Recognition of a DUF1877 family protein by a minibinder

The surface covered by this binder, on a DUF1877 family protein from Blastopirellula, has two parts. One is a group of helices rich in methionine and other nonpolar residues. The other is a set of strands and loops bearing hydroxyl groups and charges. The 80-residue minibinder lays a helix across both, with further contacts from a strand and its loops. All structures and binding outcomes described here are computed predictions rather than measurements.

Target sequence: MGMSCTYRRLPTAELAELEQDSEKGIAYLCSMPGIDMAAMTQMMSDPDAIALHGPEILAAFARAQEDPTRVDLEKDWHALHFLLTGDASLEPDADPEDPLFRVVMGGIPTLLDASYGPARRFDRDEIALIVEALEPLSIEDLRERFSAEAFNEAGIYPEPHPGGWTLDEVEGLLEVFPKLQRLFSDALASHEVVITYIN

Starting binder sequence: MTLRKDGPVFFAERIGDGRFKPSVIAPMFGEMVEMEIPEIEAPPLEGETEDEHVRRVLLKALIRFYRWREDHLYDFLKNL

In silico complex, binder last:
Amino acid sequence: MGMSCTYRRLPTAELAELEQDSEKGIAYLCSMPGIDMAAMTQMMSDPDAIALHGPEILAAFARAQEDPTRVDLEKDWHALHFLLTGDASLEPDADPEDPLFRVVMGGIPTLLDASYGPARRFDRDEIALIVEALEPLSIEDLRERFSAEAFNEAGIYPEPHPGGWTLDEVEGLLEVFPKLQRLFSDALASHEVVITYIN
Amino acid sequence: MTLRKDGPVFFAERIGDGRFKPSVIAPMFGEMVEMEIPEIEAPPLEGETEDEHVRRVLLKALIRFYRWREDHLYDFLKNL
């Protein structure tokens, strides 16, 4: 089990509710749109459920991946950070004024306690700076920044990385990047906050 | 120390000050399996009781397992 990073946008009032009710907070952190924990447990308890329900479950996963309020980076958060900044450092004070550094390392800790630490909240001013900084970047810009030698030398998570980094391994991240751009811009337009957490 | 939520049962072994080695017993494809969960480093919070602290550790383990289970199932179904 590894460190999987998620971004979500939501109303400020909803975040306040999650912070005040630990059961709601845990359910939120474990949820995937269209799929609930009880349904997943029932399927895993039945050896025939995959054959009976597999196509419906795949459709639910596909619908969850199209959720405009959620972006999953999975394990690619450190790779994204390095592509955006050229800096593998995760130290909070490495470059606190750079909006591109803040995409992965910014935000303020909340009371919503995810598996690898508190979820961090981006407020409107920080979201606006991130939107402006991300707007000119394309998938192709990030692809051109990729260097297997630089990634391997920097020790980008997950580390150790058997066989070394390859461009194919970041293509999934590159496909998600426009969704991350949209998440931040939609949050700004909707007057929502963005949270990020690692499970 | 145990936590049960919708079927899976979580355990945590204390292995040091603020350090825990959790595990889970859960149904996987019709069979109950026991799995180790990565070490959790979670020092107690100020004013937190022992029971509250242990529960918070077990909830972190729960979140790790459920995230892994969703990814594992997706990968399994995608390759059928």
């Amino acid at each position: 089990m590894g460190m999987s990073c998620t971004y979500r946008r939501l109303p400020t009032a909803e975040l306040a509710e999650l912070e005040q009710d630990s059961e709601k907070g845990i359910a939120y952190l474990c949820s995937m749109p269209g799929i609930d924990m009880a349904a997943m447990t029932q399927m895993m308890s039945d050896p025939d459920a995959i054959a009976l329900h597999g196509p419906e479950i795949l459709a639910a996963f596909a619908r969850a991946q199209e959720d405009p309020t959620r972006v999953d980076l999975e394990k690619d958060w450190h790779a994204l950070h390095f592509l955006l900044t050229g800096d593998a450092s995760l130290e909070p004070d490495a470059d606190p004024e750079d909006p591109l550094f803040r995409v992965v390392m910014g935000g303020i800790p909340t009371l919503l306690d995810a598996s690898y630490g508190p979820a961090r909240r981006f407020d409107r001013d920080e979201i606006a700076l991130i939107v402006e900084a991300l707007e000119p970047l394309s998938i192709e810009d990030l692809r051109e920044r990729f260097s297997a030698e630089a990634f391997n030398e920097a020790g980008i998570y997950p580390e150790p990385h058997p066989g070394g980094w390859t461009l194919d391994e970041v293509e999934g991240l590159l496909e998600v990047f426009p969704k991350l751009q949209r998440l931040f811009s939609d949050a700004l337009a909707s007057h929502e906050v963005v949270i990020t957490y690692i499970n | 120390m145990t936590l049960r939520k919708d079927g899976p049962v979580f355990f945590a072994e204390r292995i040091g000050d603020g350090r825990f080695k959790p595990s889970v017993i859960a149904p996987m494809f019709g069979e109950m399996v026991e799995m180790e969960i990565p070490e959790i480093e979670a020092p107690p919070l100020e004013g937190e009781t022992e029971d509250e602290h242990v529960r918070r550790v077990l909830l972190k383990a729960l979140i790790r397992f459920y995230r892994w289970r969703e990814d594992h199932l997706y990968d399994f179904l995608k390759n059928l």

Each variant is built on the baseline, the best design up to that point, and compared with it.

The first variant, Phe29→Gln + Glu36→Ala + Lys60→Asn, sharply decreases predicted affinity. In the starting binder, Phe29 rests against target Met44 and Ile50, Glu36 grazes target Met1, and Lys60 forms a salt bridge with target Asp113. The variant cannot be placed reliably on the target, but losing a nonpolar contact and a charge pair together is a plausible cause.

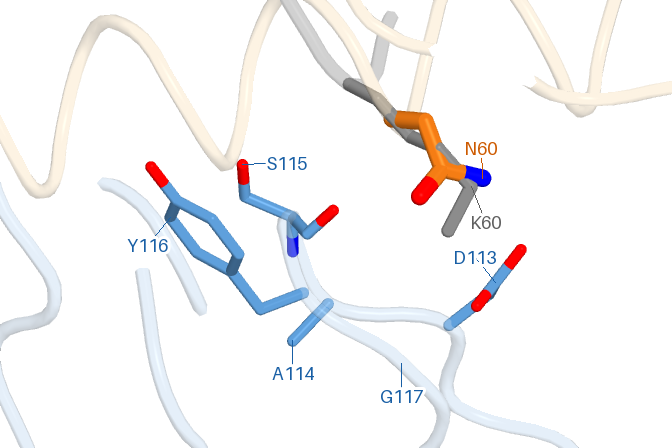
Lys60→Asn near target Asp113, Ala114 and Ser115, with the variant overlaid on the baseline pose, the old side chain gray, the new one orange and target residues blue. The close-ups each come from a single predicted structure, whose polar contacts are dashed; the text goes by what most predictions agree on, which may be fewer bonds.

Asp6→Asn + Pro8→Lys + Arg56→Ala is expected to hurt badly. Binder loop residues Asp6 and Pro8 only skim target Thr41, and Arg56, on the binder helix, hardly reaches target Asp113. These light contacts do not explain the result, and the variant's binding geometry is uncertain.

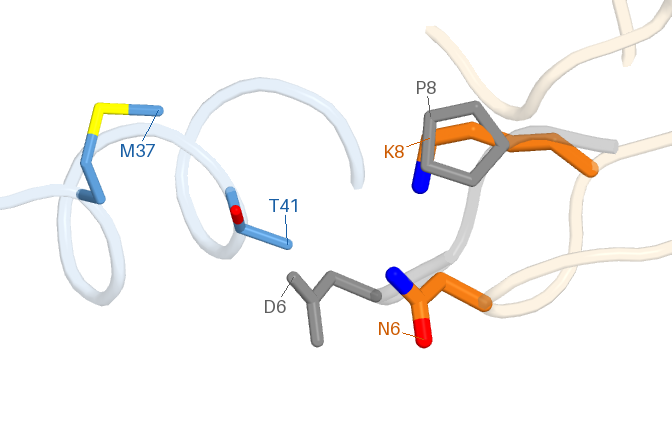
Asp6→Asn + Pro8→Lys beside target Met37 and Thr41.

With Glu36→Val + Ile37→Tyr + Glu70→Leu, predicted affinity falls steeply. In the baseline, binder Glu36 and Ile37 lie by target Met1, while Glu70 leans on target Met40. The mutations remove negative charge and enlarge a loop side chain, but without a dependable model of the complex the cause remains open.

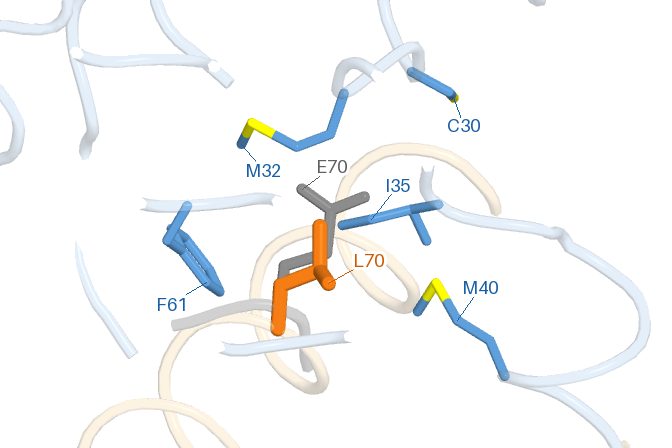
Glu70→Leu among target Met32, Met40 and Phe61.

Leu59→Ala + Ile63→Val + Leu73→Tyr brings a large decrease in predicted affinity. Along the binder helix, Leu59 originally meets target Ile26, Ile63 meets target Cys30, Ser115 and Asn199, and Leu73 meets target Met40 and Met43. No convincing arrangement emerges for the variant. The smaller side chains may leave gaps, and tyrosine may crowd the methionines.

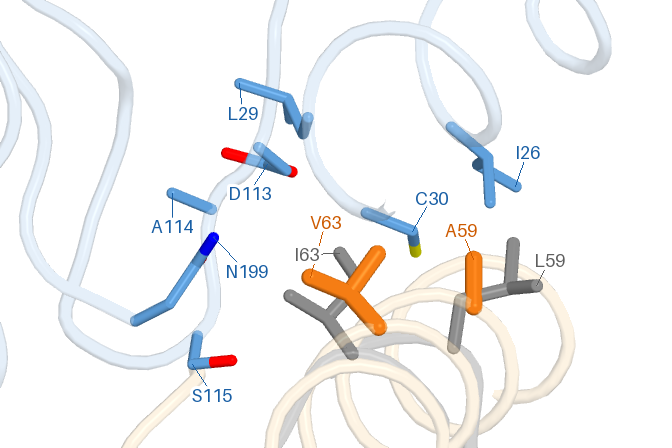
Leu59→Ala + Ile63→Val facing target Ile26, Cys30, Ser115 and Asn199.

Lys60→Asn + Leu62→Trp + Leu73→Tyr is expected to hurt severely. Neutral asparagine cannot replace the binder's salt bridge to target Asp113. Tryptophan adds bulk where binder Leu62 lightly touches target Ile26 and Cys30, and tyrosine again replaces the leucine facing target Met40 and Met43. Any of these could contribute, and the variant's placement is unresolved.

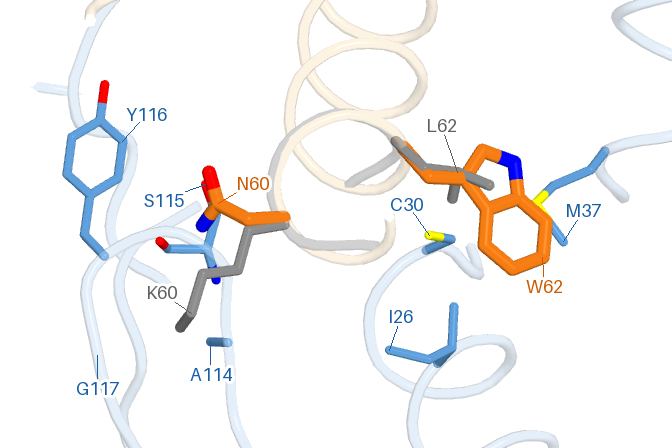
Lys60→Asn + Leu62→Trp overlaid on the baseline pose, near target Ile26, Cys30 and Ser115.

For Asp6→Asn + Leu59→Phe + Arg69→Leu, predicted affinity increases, and this variant becomes the baseline. Binder Leu69 gives up arginine's hydrogen bond to target Thr41 but stays against target Met40 and Met44, whose flexible, nonpolar side chains plausibly prefer an uncharged neighbor. Binder Phe59 keeps the contact with target Ile26, and Asn6 remains peripheral. Binder Leu62, Phe65 and Tyr66 gain contacts with target Met37, Met44 and Met40, respectively, although binder Gly30 loses its backbone hydrogen bond to Met44. Better coverage of the methionines may explain the gain, but no mutation can be credited alone.

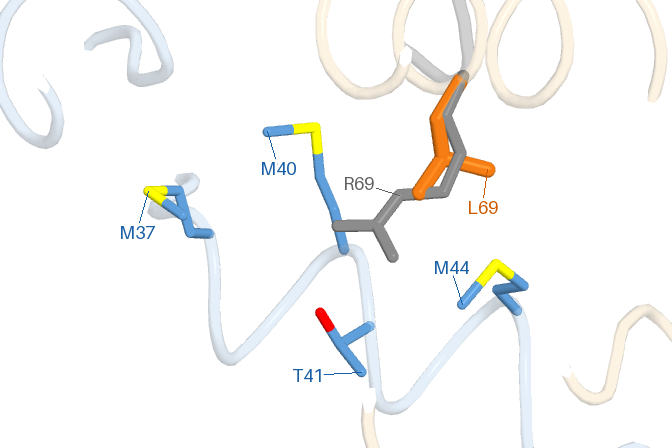
Arg69→Leu beside target Met40, Thr41 and Met44.

On this baseline, Arg4→Ile + Arg56→Lys + Phe76→Met greatly decreases predicted affinity. None of the new side chains holds a steady contact, whereas binder Phe76, late in the helix, lies against target Ile50. The salt bridges from binder Arg67 to target Asp72 and from binder Glu70 to target Arg70 also disappear, so part of the cost may be indirect.

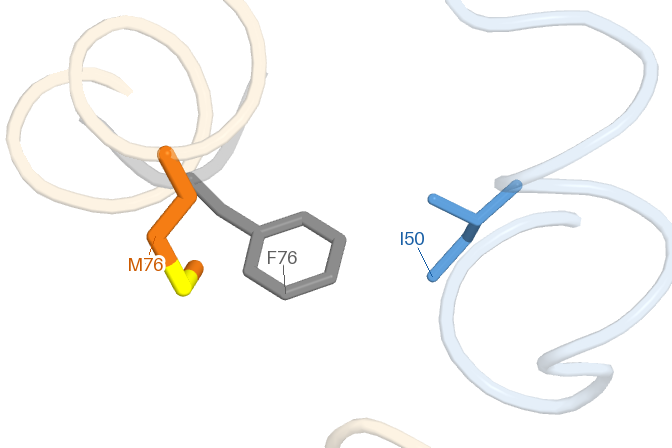
Phe76→Met near target Ile50.

Arg56→Tyr + Leu62→Glu + Leu73→Ala is expected to hurt substantially. In the baseline, binder Arg56 is marginal, but Leu62 covers target Met37 and Leu73 nestles among target Met40, Met43 and Phe61. The variant has no reliable modelled position. A likely reason is that glutamate brings charge to one nonpolar contact while alanine hollows out another.

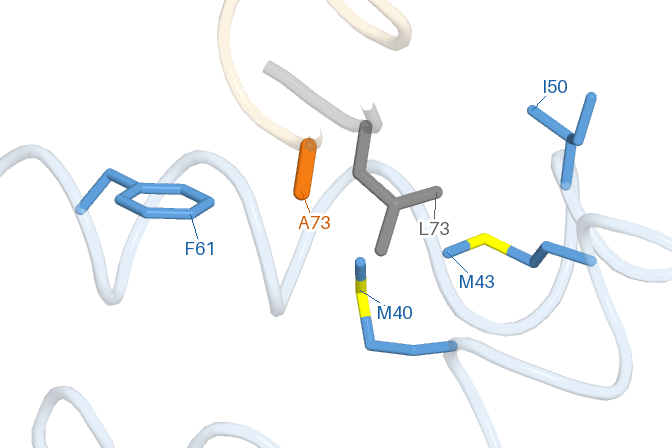
Leu73→Ala among target Met40, Met43 and Phe61.

After Glu70→Asp + Phe76→Glu, predicted affinity is much lower. Binder Asp70 touches target Met32, Met40 and Phe61, but the shorter side chain no longer pairs with target Arg70. Binder Glu76 loses the contact with target Ile50, probably because a carboxylate is a poor partner for a hydrocarbon. Binder Asp71 also approaches the like charge of target Glu74.

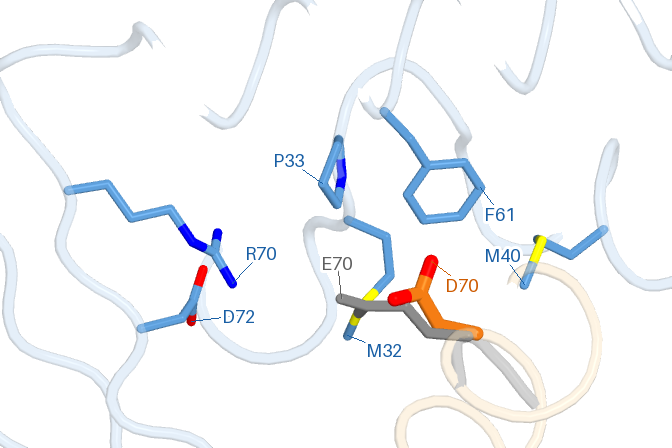
Glu70→Asp near target Met32, Phe61, Arg70 and Asp72.

Ile63→Arg + Leu69→Thr produces a steep drop in predicted affinity. Binder Ile63 sits among target Ile26, Cys30, Ala114, Ser115 and Asn199, where a long, charged side chain probably fits poorly. Threonine offers less nonpolar surface than leucine to target Met40 and Met44. Both readings rest on the baseline, because the variant's complex is uncertain.

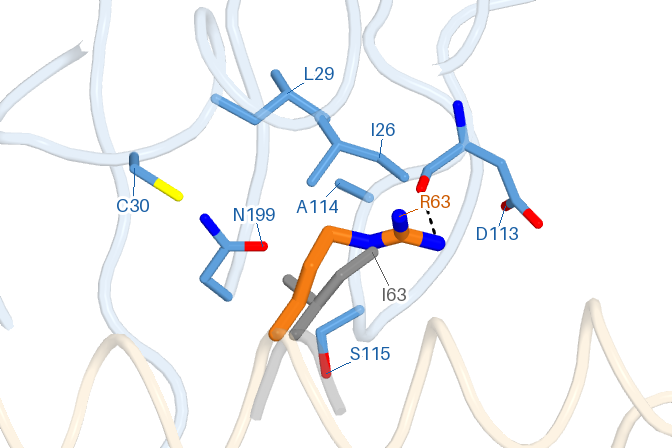
Ile63→Arg among target Ile26, Cys30, Ala114, Ser115 and Asn199.

Glu36→Gln + Tyr66→Thr + Arg67→Lys decreases predicted affinity. Binder Tyr66 spans target Cys30, Met37 and Met40 and hydrogen-bonds to Thr41; threonine retains only Cys30. Binder Lys67 pairs with target Glu74, giving up arginine's salt bridge to target Asp72 and its contacts with Ser4 and Asn199. Binder position 36 still just brushes target Met1. The new charge pair apparently does not repay the losses.

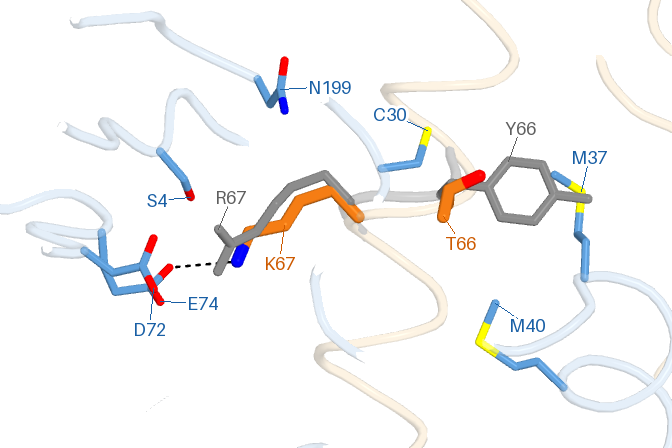
Tyr66→Thr + Arg67→Lys near target Cys30, Met37, Asp72 and Glu74.

Pro27→Val + Lys60→Asn + Arg67→Ser is expected to hurt greatly. On the binder strand, valine makes only a glancing contact with target Ser45, where proline sits closely. Binder Asn60 hydrogen-bonds to the target backbone at Ala114 and Ser115, and binder Ser67 still touches target Asn199, but the salt bridges to target Asp113 and Asp72 are gone. Neutral polar groups seem to be inadequate substitutes here.

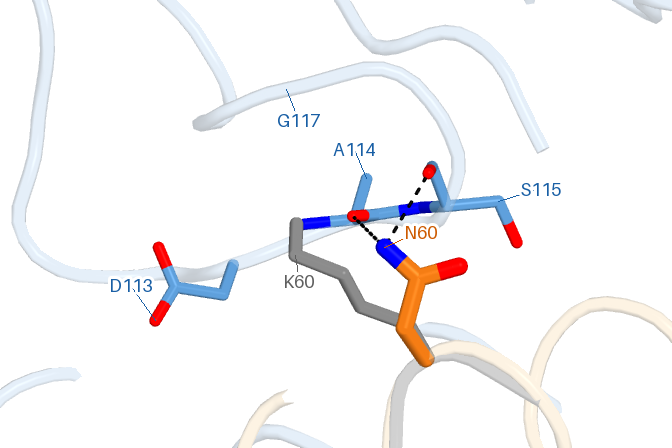
Lys60→Asn beside target Asp113, Ala114 and Ser115.

Glu70→Gln + Phe76→Tyr is expected to help, and both mutations join the baseline. Binder Gln70 stays against target Met32 while shedding the contact with Phe61, the salt bridge to target Arg70 and the repulsion from target Asp72. Binder Tyr76 keeps a ring against target Ile50, although binder Leu77 loses target Leu58. Relief of repulsion is unlikely to be the whole explanation, since Glu70→Asp also removes that close approach. The advantage may lie in combining a neutral position 70 with an aromatic position 76.

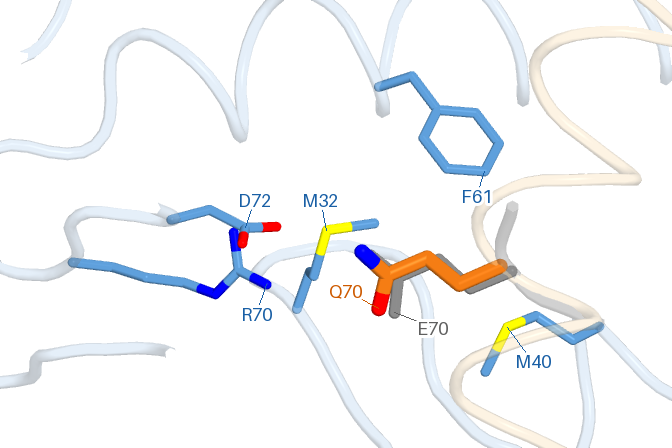
Glu70→Gln near target Met32, Arg70 and Asp72.

With Ser23→Arg + Phe29→Asn, predicted affinity decreases. Binder position 23 has no lasting target contact before or after. Binder Asn29 loses phenylalanine's packing against target Met44 and Ile50, along with the backbone hydrogen bond to Met44. The binder shifts: its strand residues 26 to 28 lose their contacts, and its Phe10 engages Met44 instead. This suggests that the Phe29 ring helps hold the strand in place.

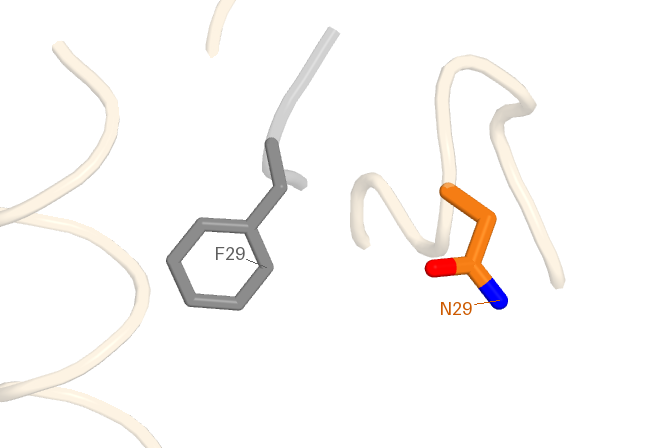
Phe29→Asn with the baseline binder overlaid on the new pose and no target residue near enough to show.

Arg4→Leu + Pro38→Glu lowers predicted affinity. Binder Leu4 gains contacts with target Met37 and Thr41, and binder Glu38 trades proline's contact with target Met1 for a hydrogen bond to target Tyr116. However, binder Leu62 leaves target Met37, Arg64 loses its bond to the backbone of target Ser115, and Arg67 parts from target Asp72. Losses along the helix appear to outweigh gains in the loops.

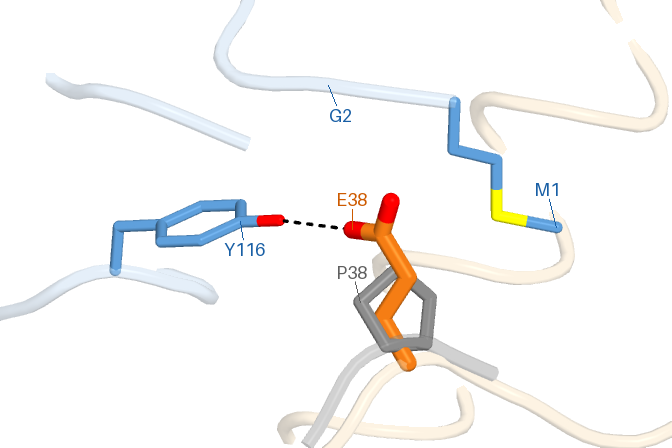
Pro38→Glu near target Met1, Gly2 and Tyr116.

Trp68→Ile + Leu77→Ala strongly decreases predicted affinity. Binder Trp68 lies against target Met1; isoleucine does not, and binder Ile37 loses that contact too. Binder Ala77 touches target Gly54, Ile57 and Leu58, where leucine touches only Ile57, and new salt bridges form elsewhere. Uncovering Met1 may therefore be the cost, though the mutations are not tested separately.

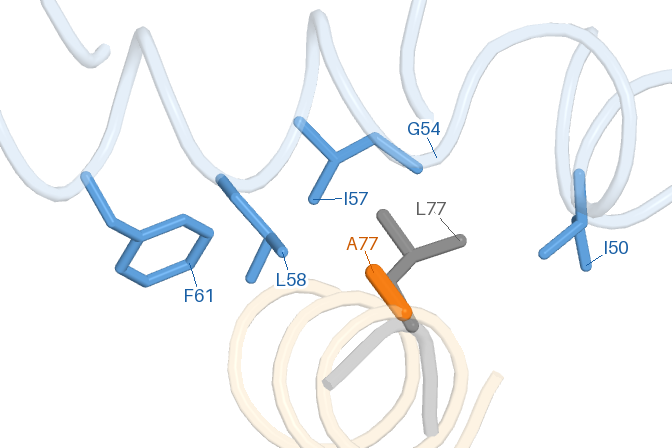
Leu77→Ala beside target Gly54, Ile57 and Leu58.

The best design overall carries Asp6→Asn + Leu59→Phe + Arg69→Leu + Glu70→Gln + Phe76→Tyr. Its predicted affinity is far higher than that of the starting binder, and its interface is modelled with confidence.

Final binder sequence: MTLRKNGPVFFAERIGDGRFKPSVIAPMFGEMVEMEIPEIEAPPLEGETEDEHVRRVLFKALIRFYRWLQDHLYDYLKNL

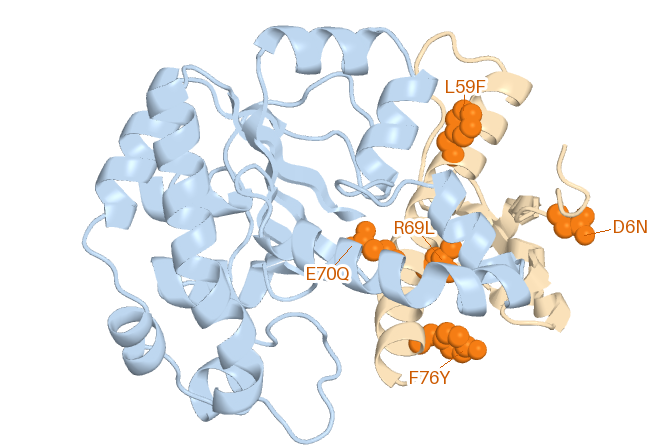
The final complex, with the target pale blue, the binder pale orange and side chains that differ from the start as orange spheres.

The predictions favor a binder that covers the target's nonpolar helices with sizable nonpolar or aromatic side chains. Binder Phe59 and Ile63 meet target Ile26, while binder Leu62, Phe65, Tyr66, Leu69 and Leu73 cover the methionines from target Met37 to Met44. Aromatic rings at binder positions 29 and 76 meet target Ile50, Trp68 covers target Met1, and neutral Gln70 lies by target Met32. On the polar side, the favored arrangement pairs binder Lys60 with target Asp113 and binder Arg67 with target Asp72, while binder Arg64 hydrogen-bonds to target Ser115.

Because every variant combines mutations, these preferences are inferences. Taken together, the predictions argue against shrinking the nonpolar anchors, placing charge at binder positions 62, 63 or 76, replacing Lys60 or Arg67, and adding peripheral contacts at the expense of those along the helix.